# Mutating a nanobody against a SUF system NifU family protein

The target was a SUF system NifU family Fe-S cluster assembly protein from a Verrucomicrobiota bacterium. Its binding site was largely helical, with hydrophobic side chains bordered by acidic and basic ones.

Target sequence: MMDIDELYQSIILDHSKRPRNFGELPPPATKGEGYNPACGDEVTVFVKEAPDHTVEQIRFTGQACAICMASTSLMTTQVKGKTVADALKLKESFVQFLTTEAEPPKGLGNLLALSGVKKFPQRLKCATLGWHAFSEALKNARD

Starting nanobody: QVQLQESGGGLVQPGGSLRLSCAASGTTFEILFRGWYRQAPGKERELVASIFFAGRAVYAESVEGRFTISRDNVKNTLYLQMNSLKPEDTAMYYCRDYIYDSWGQGTQVTVSS

A model of the two together, with the target as the first chain:
């Protein structure tokens, strides 16, 4: 049985090399952008909301470090089909998990693979950039 | 593509020490997913040491306690400190990046009495 560190690394490598939901969505999907000028990470997240305010479709593009790519890929798998409200709660839970010493909250699933970010505070931006782009896409849909 | 450059190999007597370095270039990002491998003449390439994202290191049983892997994320450099070297450690040592699936050219370590 694979130990937890080996499992978590394999999830990160998989999602960075084979990102899920990679690509663009045409209008009426909205988009949000994330850019980290310190390292040049950039992502664009495309979201289409259903009339009931669930995340109907989500995709992303970008050029970024392995942590950013994996986090954004994992995000797309976790938020698809959730209501916008629940997806934003998940974002908040994930950010709190990375920035505090609290026990991991329920419902993070494979996002737990990013727990190593706690040891690299400078990688917090990498791990959250896609999530902020997702929030921006949702804001742009309401304008 | 990422380019890896190993250095620090050489000829050393049994019981000696060497420190290998692997510098990474060709990307603006820190390379966090690397390991050290070696290949002795007539043998297959084998893992020597790797470091997980969260920082736990793993070692081949034959080198545990004698070798230490570390990384300097600012310099984008991976190190292998090799102490108490034995003739059996004689090999070409390679750095590997797991994200880009790249290998360096290697640095020769020779331990002889």
């Amino acid at each position: 049985m694979m130990d937890i560190d080996e499992l978590y690394q394999s999830i990160i490598l998989d999602h960075s090399k084979r990102p899920r939901n990679f690509g663009e969505l045409p209008p009426p999907a909205t988009k949000g952008e994330g850019y980290n000028p310190a390292c040049g990470d950039e992502v664009t997240v495309f979201v289409k909301e259903a009339p009931d305010h669930t995340v109907e479709q989500i995709r992303f593009t970008g050029q970024a470090c392995a942590i950013c790519m994996a986090s954004t890929s994992l995000m797309t798998t976790q938020v698809k089909g959730k209501t916008v409200a629940d997806a934003l709660k998940l974002k908040e839970s994930f950010v709190q998990f990375l920035t505090t010493e609290a026990e991991p909250p329920k419902g993070l699933g494979n996002l737990l693979a990013l727990s190593g970010v706690k040891k690299f505070p400078q990688r917090l931006k990498c791990a959250t950039l896609g999530w902020h782009a997702f929030s921006e896409a949702l804001k742009n849909a309401r304008d | 593509q990422v380019q890896l450059q190993e250095s620090g190999g050489g000829l050393v007597q049994p019981g000696g020490s060497l420190r290998l370095s692997c510098a990474a270039s060709g990307t603006t990002f820190e390379i966090l997913f690397r390991g050290w491998y070696r290949q002795a003449p007539g043998k297959e390439r084998e893992l020597v040491a790797s470091i997980f994202f969260a920082g736990r290191a793993v070692y081949a049983e034959s080198v545990e306690g004698r070798f230490t892997i570390s990384r300097d994320n600012v310099k984008n450099t991976l190190y292998l400190q090799m102490n108490s070297l034995k003739p059996e450690d004689t090999a070409m040592y390679y750095c590997r990046d797991y994200i880009y699936d790249s290998w360096g050219q290697g640095t020769q370590v020779t331990v002889s009495s």

All structures and binding effects here were computed, and only experiments could confirm them. Numbering runs sequentially along each chain, without an antibody scheme. Each step mutated the baseline, the best binder up to that point.

Initially, the binder's Phe33 and Phe53 shared the target's Ile12 and Ile67, while its Phe52 lay along the target's Asp5, Glu6 and Gln9. In CDR3, Asp101 formed a salt bridge with the target's Lys17.

## Step 1: leucine 32 to glutamine, tyrosine 98 to asparagine, isoleucine 99 to valine

The predicted call on these mutations was reduced binding, so the baseline stood. The binder's Gln32 lost leucine's contact with the target's Arg123, and the shorter Val99 no longer reached the target's Leu13, although Asn98 kept tyrosine's contacts. The binder's Glu30 also traded its salt bridge with Arg123 for a hydrogen bond to the target's Ala66 backbone. Thinner hydrophobic packing may have contributed.

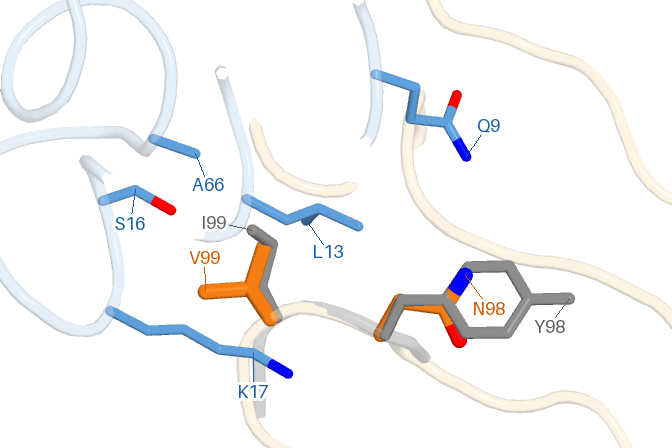
Tyrosine 98 to asparagine and isoleucine 99 to valine, with old side chains gray, new ones orange, and target residues including Leu13, Lys17 and Ala66 blue. These views use one predicted model apiece and draw its polar contacts as dashes; the text goes by what most predictions agree on, which may be fewer bonds.

## Step 2: valine 58 to lysine, tyrosine 98 to glutamine

With this change, the binder's modelled hold on the target became tighter. In CDR2, Val58 had lacked a stable partner, whereas Lys58 formed a salt bridge with the target's Glu6. In CDR3, Gln98 retained contact with the target's Leu13 and Lys17 and added a hydrogen bond to its Gln9. Either polar addition could have helped, and both entered the baseline.

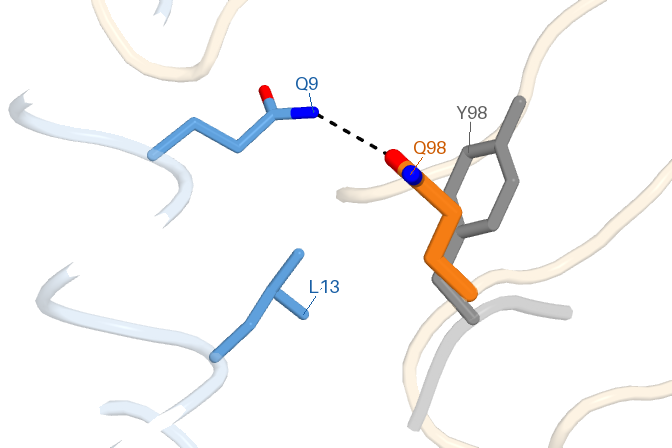
Tyrosine 98 to glutamine beside the target's Gln9 and Leu13.

## Step 3: phenylalanine 29 to isoleucine, alanine 54 to threonine

These mutations greatly weakened predicted binding and were dropped. The binder's Phe29 had rested against the target's Cys39, Asp41, Ala64 and Cys65, but Ile29 only grazed Arg123. The binder's Thr54 hydrogen-bonded to the target's Asp5 and Lys119, which alanine had only brushed. More bonds did not ensure a better result, and neither mutation could be blamed separately.

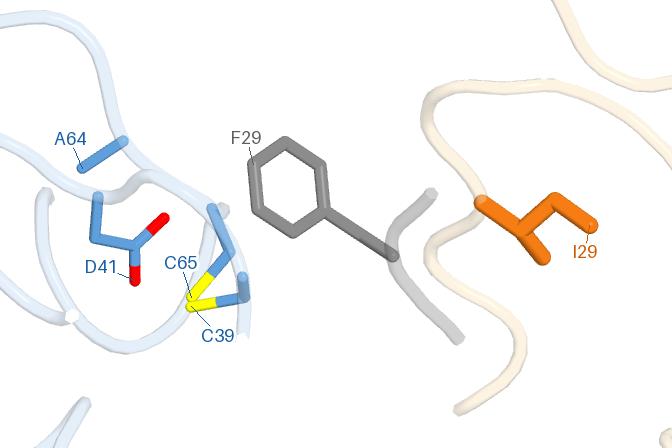
Phenylalanine 29 to isoleucine near the target's Cys39, Asp41, Ala64 and Cys65.

## Step 4: phenylalanine 29 to serine, phenylalanine 52 to arginine, glutamine 98 to leucine

The computed verdict was a severely impaired binder, and the baseline stayed. The variant could not be placed reliably, so its contacts were unknown. It lacked the binder's Phe29 and Phe52 rings, the latter from beside the target's Asp5, Glu6 and Gln9, and leucine could not reproduce glutamine's side-chain hydrogen bonding.

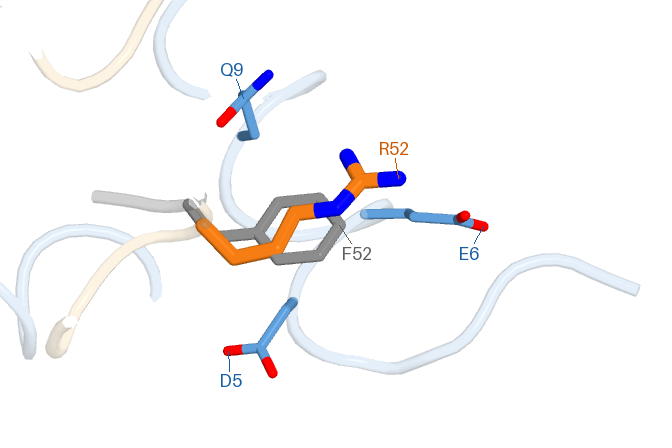
Phenylalanine 52 to arginine, overlaid on the earlier pose, by the target's Asp5, Glu6 and Gln9.

## Step 5: phenylalanine 29 to serine, arginine 56 to serine, glutamine 98 to glutamate

Prediction placed this variant above the baseline, which it replaced. The binder's Ser56 exchanged arginine's salt bridges for hydrogen bonds to the target's Asp3 and Asp5. Nearby, Ala54 settled against the target's Asp5 and Lys119, suggesting a closer fit for CDR2. The binder's Glu98 lost the bond to the target's Gln9 but brought negative charge near its Lys17. Ser29 made no lasting contact, so the ring was dispensable in this combination.

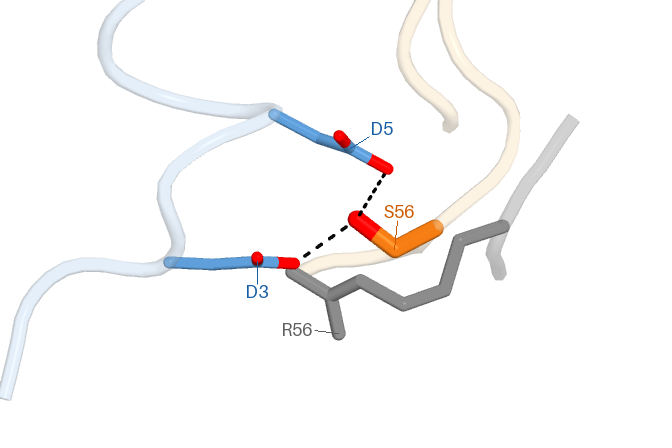
Arginine 56 to serine beside the target's Asp3 and Asp5.

## Step 6: leucine 32 to tyrosine

For leucine 32 to tyrosine, the predicted call was enhanced binding, and the mutation joined the baseline. This CDR1 leucine had touched only the target's Phe120. Tyrosine spanned Ile67, Phe120 and Arg123, hydrogen-bonded to Arg123 and made a backbone hydrogen bond with Gln9. The binder's Glu30 also came against the target's Cys65 and Ala66. A ring with a polar tip plausibly suited this partly hydrophobic, partly charged surface.

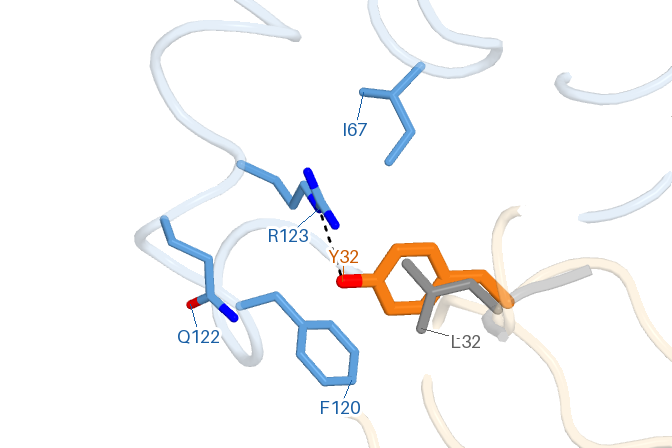
Leucine 32 to tyrosine among the target's Ile67, Phe120, Gln122 and Arg123.

## Step 7: glutamate 98 to glutamine

Changing glutamate 98 to glutamine left the predicted hold far looser, so glutamate stayed. Both binder residues touched the target's Leu13 and made a backbone hydrogen bond with its Lys17, so the contacts did not explain the difference. Because the side chains are similar in shape, lost electrostatic attraction to Lys17 was a reasonable inference.

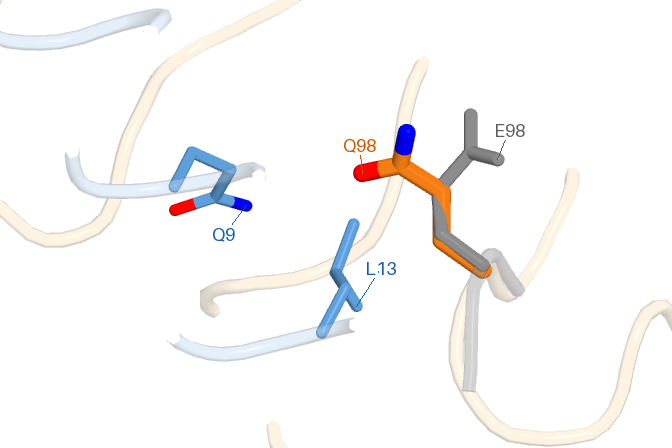
Glutamate 98 to glutamine near the target's Gln9 and Leu13.

## Step 8: glutamate 30 to isoleucine, alanine 54 to glycine, glutamate 98 to glutamine

Together these sharply weakened computed binding, and none was kept. The binder's Ile30 lost glutamate's contact with the target's Cys65 and its bond to the Ala66 backbone, while Gly54 only skimmed the target. The binder's Gln98 regained a hydrogen bond to the target's Gln9, but Tyr32 lost its own.

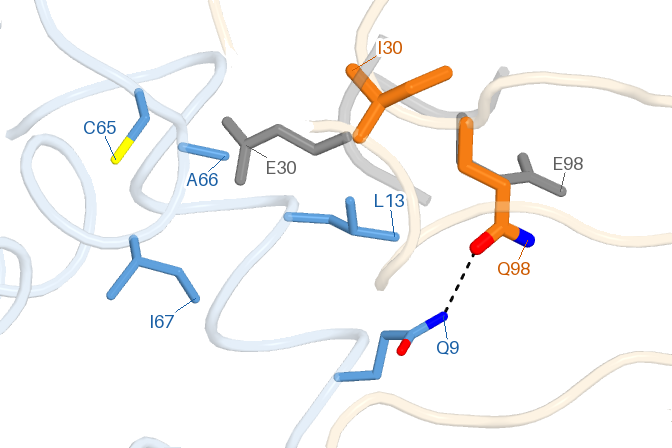
Glutamate 98 to glutamine and glutamate 30 to isoleucine, with the target's Gln9, Leu13, Cys65, Ala66 and Ile67.

## Step 9: glutamate 30 to isoleucine, alanine 54 to glycine

The predicted verdict was a badly impaired binder even with Glu98 intact, leaving the baseline unchanged. The binder's Ile30 again abandoned the target's Cys65 and Ala66. Gly54 kept the backbone bond with the target's Lys119 but, lacking a methyl group, no longer pressed against Asp5. Either loss might have mattered.

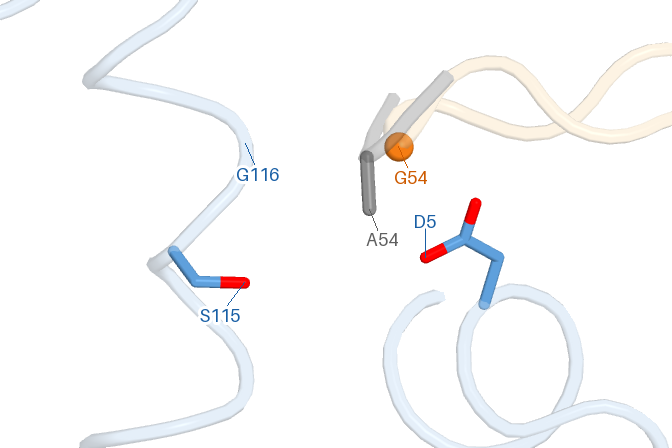
Alanine 54 to glycine near the target's Asp5, Ser115 and Gly116.

## Step 10: phenylalanine 53 to tyrosine, alanine 54 to serine, glycine 55 to alanine

Modelling put this variant far below the baseline, with no dependable binding orientation, and it was discarded. The binder's Phe53 had nestled among the target's Ile12, Ile67, Gly116, Val117 and Phe120. A hydroxyl might have been costly to bury there, although enlarging the next two residues could also have strained CDR2.

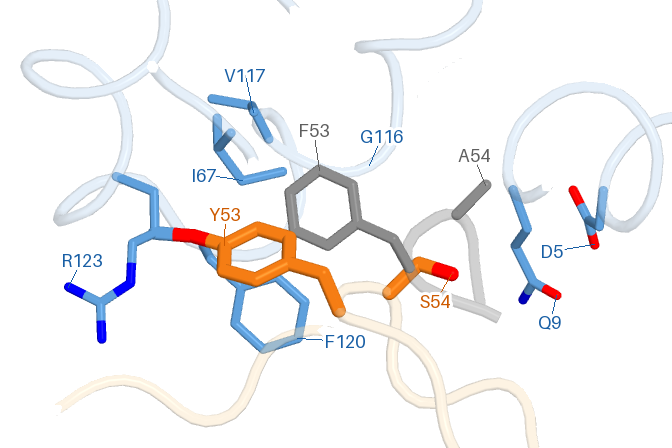
Phenylalanine 53 to tyrosine and alanine 54 to serine, with the target's Asp5, Ile67, Gly116, Val117 and Phe120.

## Step 11: isoleucine 99 to threonine

The predicted call on isoleucine 99 to threonine was much reduced binding, so isoleucine remained. It had fitted against the target's Leu13 and Ala66, which the smaller, polar threonine scarcely reached. The binder's Glu30 also lost Ala66, and its Tyr32 lost the bond with Gln9. This CDR3 position apparently needed hydrophobic bulk, consistent with valine's shorter reach in step 1.

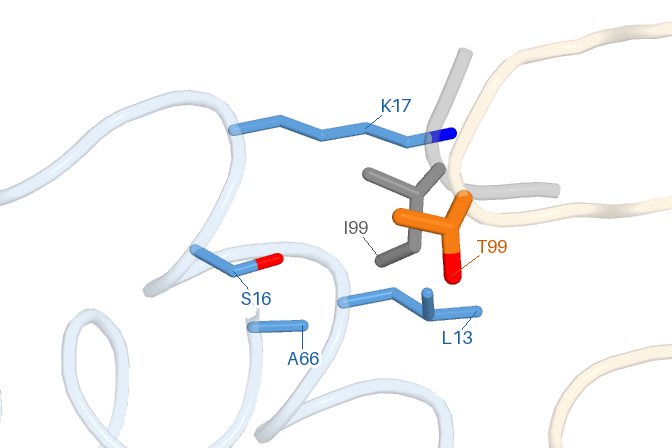
Isoleucine 99 to threonine beside the target's Leu13, Ser16, Lys17 and Ala66.

## Step 12: isoleucine 51 to tyrosine, phenylalanine 53 to methionine

This change made the expected hold much looser and was not retained. No trustworthy complex emerged. Flexible methionine may have filled the binder's Phe53 site poorly, or a bulky tyrosine may have disturbed CDR2 at position 51, which had only lightly touched the target's Gln9.

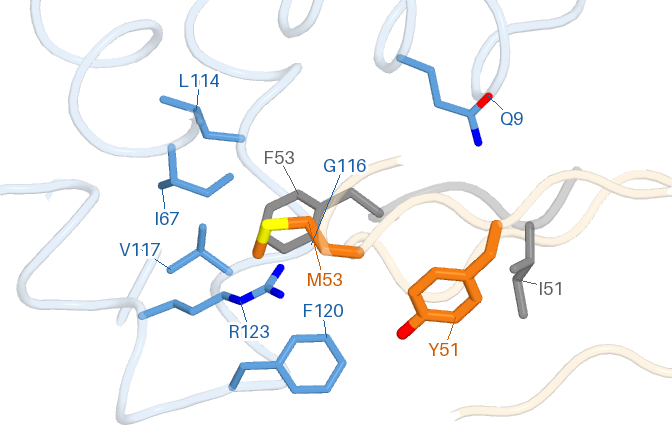
Phenylalanine 53 to methionine and isoleucine 51 to tyrosine, with the target's Gln9, Ile67, Val117 and Phe120.

## Step 13: glutamate 30 to isoleucine, tyrosine 32 to leucine

These mutations greatly weakened modelled binding, and the baseline held. The binder's Leu32 kept only the target's Phe120, undoing the gains of step 6, while Ile30 again left Cys65 and Ala66. A new contact between the binder's Asn73 and Phe120 evidently did not compensate.

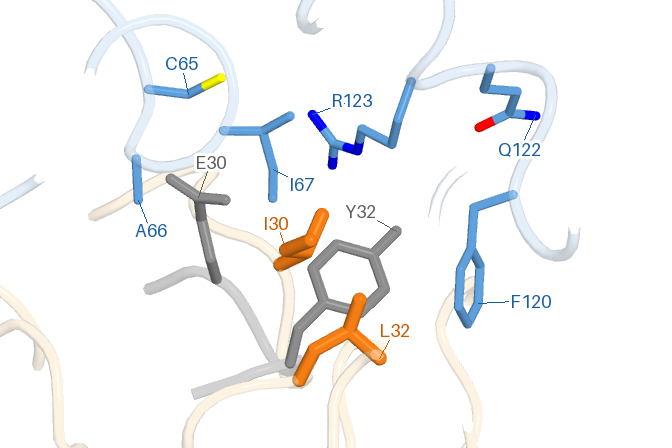
Tyrosine 32 to leucine and glutamate 30 to isoleucine, with the target's Cys65, Ala66, Phe120 and Arg123.

## Step 14: tyrosine 32 to arginine, phenylalanine 33 to arginine, serine 56 to glycine

The computed verdict was a heavily impaired binder of uncertain placement, and it was set aside. The binder's Tyr32 and Phe33 had covered a hydrophobic stretch including the target's Ile12, Leu13, Ile67 and Phe120. Arginines probably suited it poorly, especially beside the target's Arg123, and glycine removed serine's hydroxyl from beside Asp3 and Asp5.

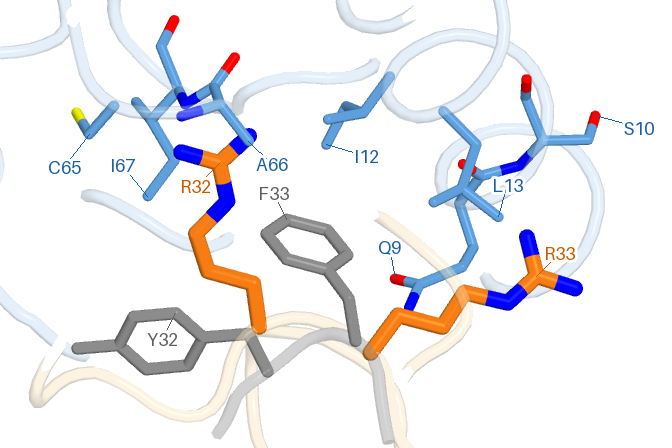
Phenylalanine 33 to arginine and tyrosine 32 to arginine, overlaid on the earlier pose, near the target's Ile12, Leu13 and Ile67.

## Step 15: tyrosine 32 to leucine, isoleucine 99 to threonine

Prediction placed this pair far below the baseline, and neither was kept. The binder's Leu32 again touched only the target's Phe120, and Thr99 hardly met Leu13 or Ala66. The binder's Phe33 also lost Ala66, and its Glu98 lost Leu13. The outcome agreed with the separate tests in steps 6 and 11.

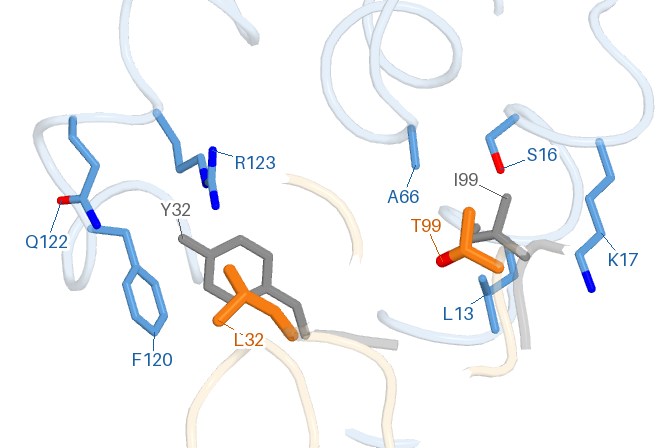
Tyrosine 32 to leucine and isoleucine 99 to threonine, with the target's Leu13, Ala66, Phe120 and Arg123.

## The final design

The best design came from step 6 and carried Ser29, Tyr32, Ser56, Lys58 and Glu98. It was predicted to bind far better than the starting nanobody, with a confidently modelled interface.

Final sequence: QVQLQESGGGLVQPGGSLRLSCAASGTTSEIYFRGWYRQAPGKERELVASIFFAGSAKYAESVEGRFTISRDNVKNTLYLQMNSLKPEDTAMYYCRDEIYDSWGQGTQVTVSS

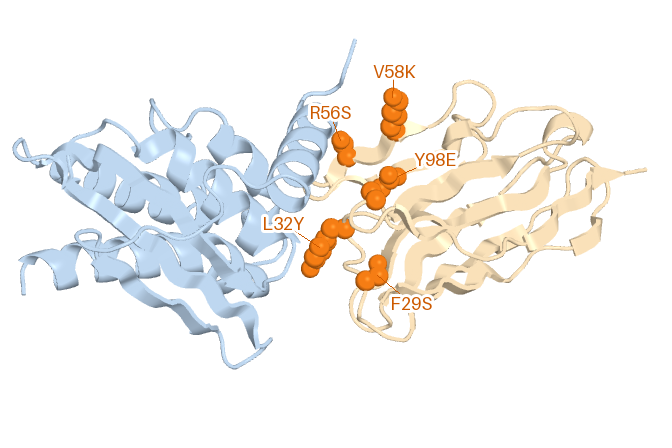
The final complex, with the target pale blue, the binder pale orange and side chains differing from the start as orange spheres.

## What the target wanted

The predictions favored a hydrophobic center: binder Phe33 and Phe53 against the target's Ile12 and Ile67, Tyr32 reaching Phe120 and Arg123, and Ile99 covering Leu13 and Ala66. Around it they favored binder Phe52, a small Ala54, Ser56 and Lys58 along the target's acidic Asp3 to Glu6 stretch, acidic Glu98 and Asp101 near its Lys17, and Glu30 bonding to its Ala66 backbone.

The evidence was clearest for Tyr32, Glu98 and Ile99, each tested alone. The predictions argued against shrinking position 32, neutralizing position 98 or making position 99 small and polar. Replacing the phenylalanines at 33, 52 or 53, or changing Glu30 or Ala54, also looked unfavorable, although only combined mutations supported that advice.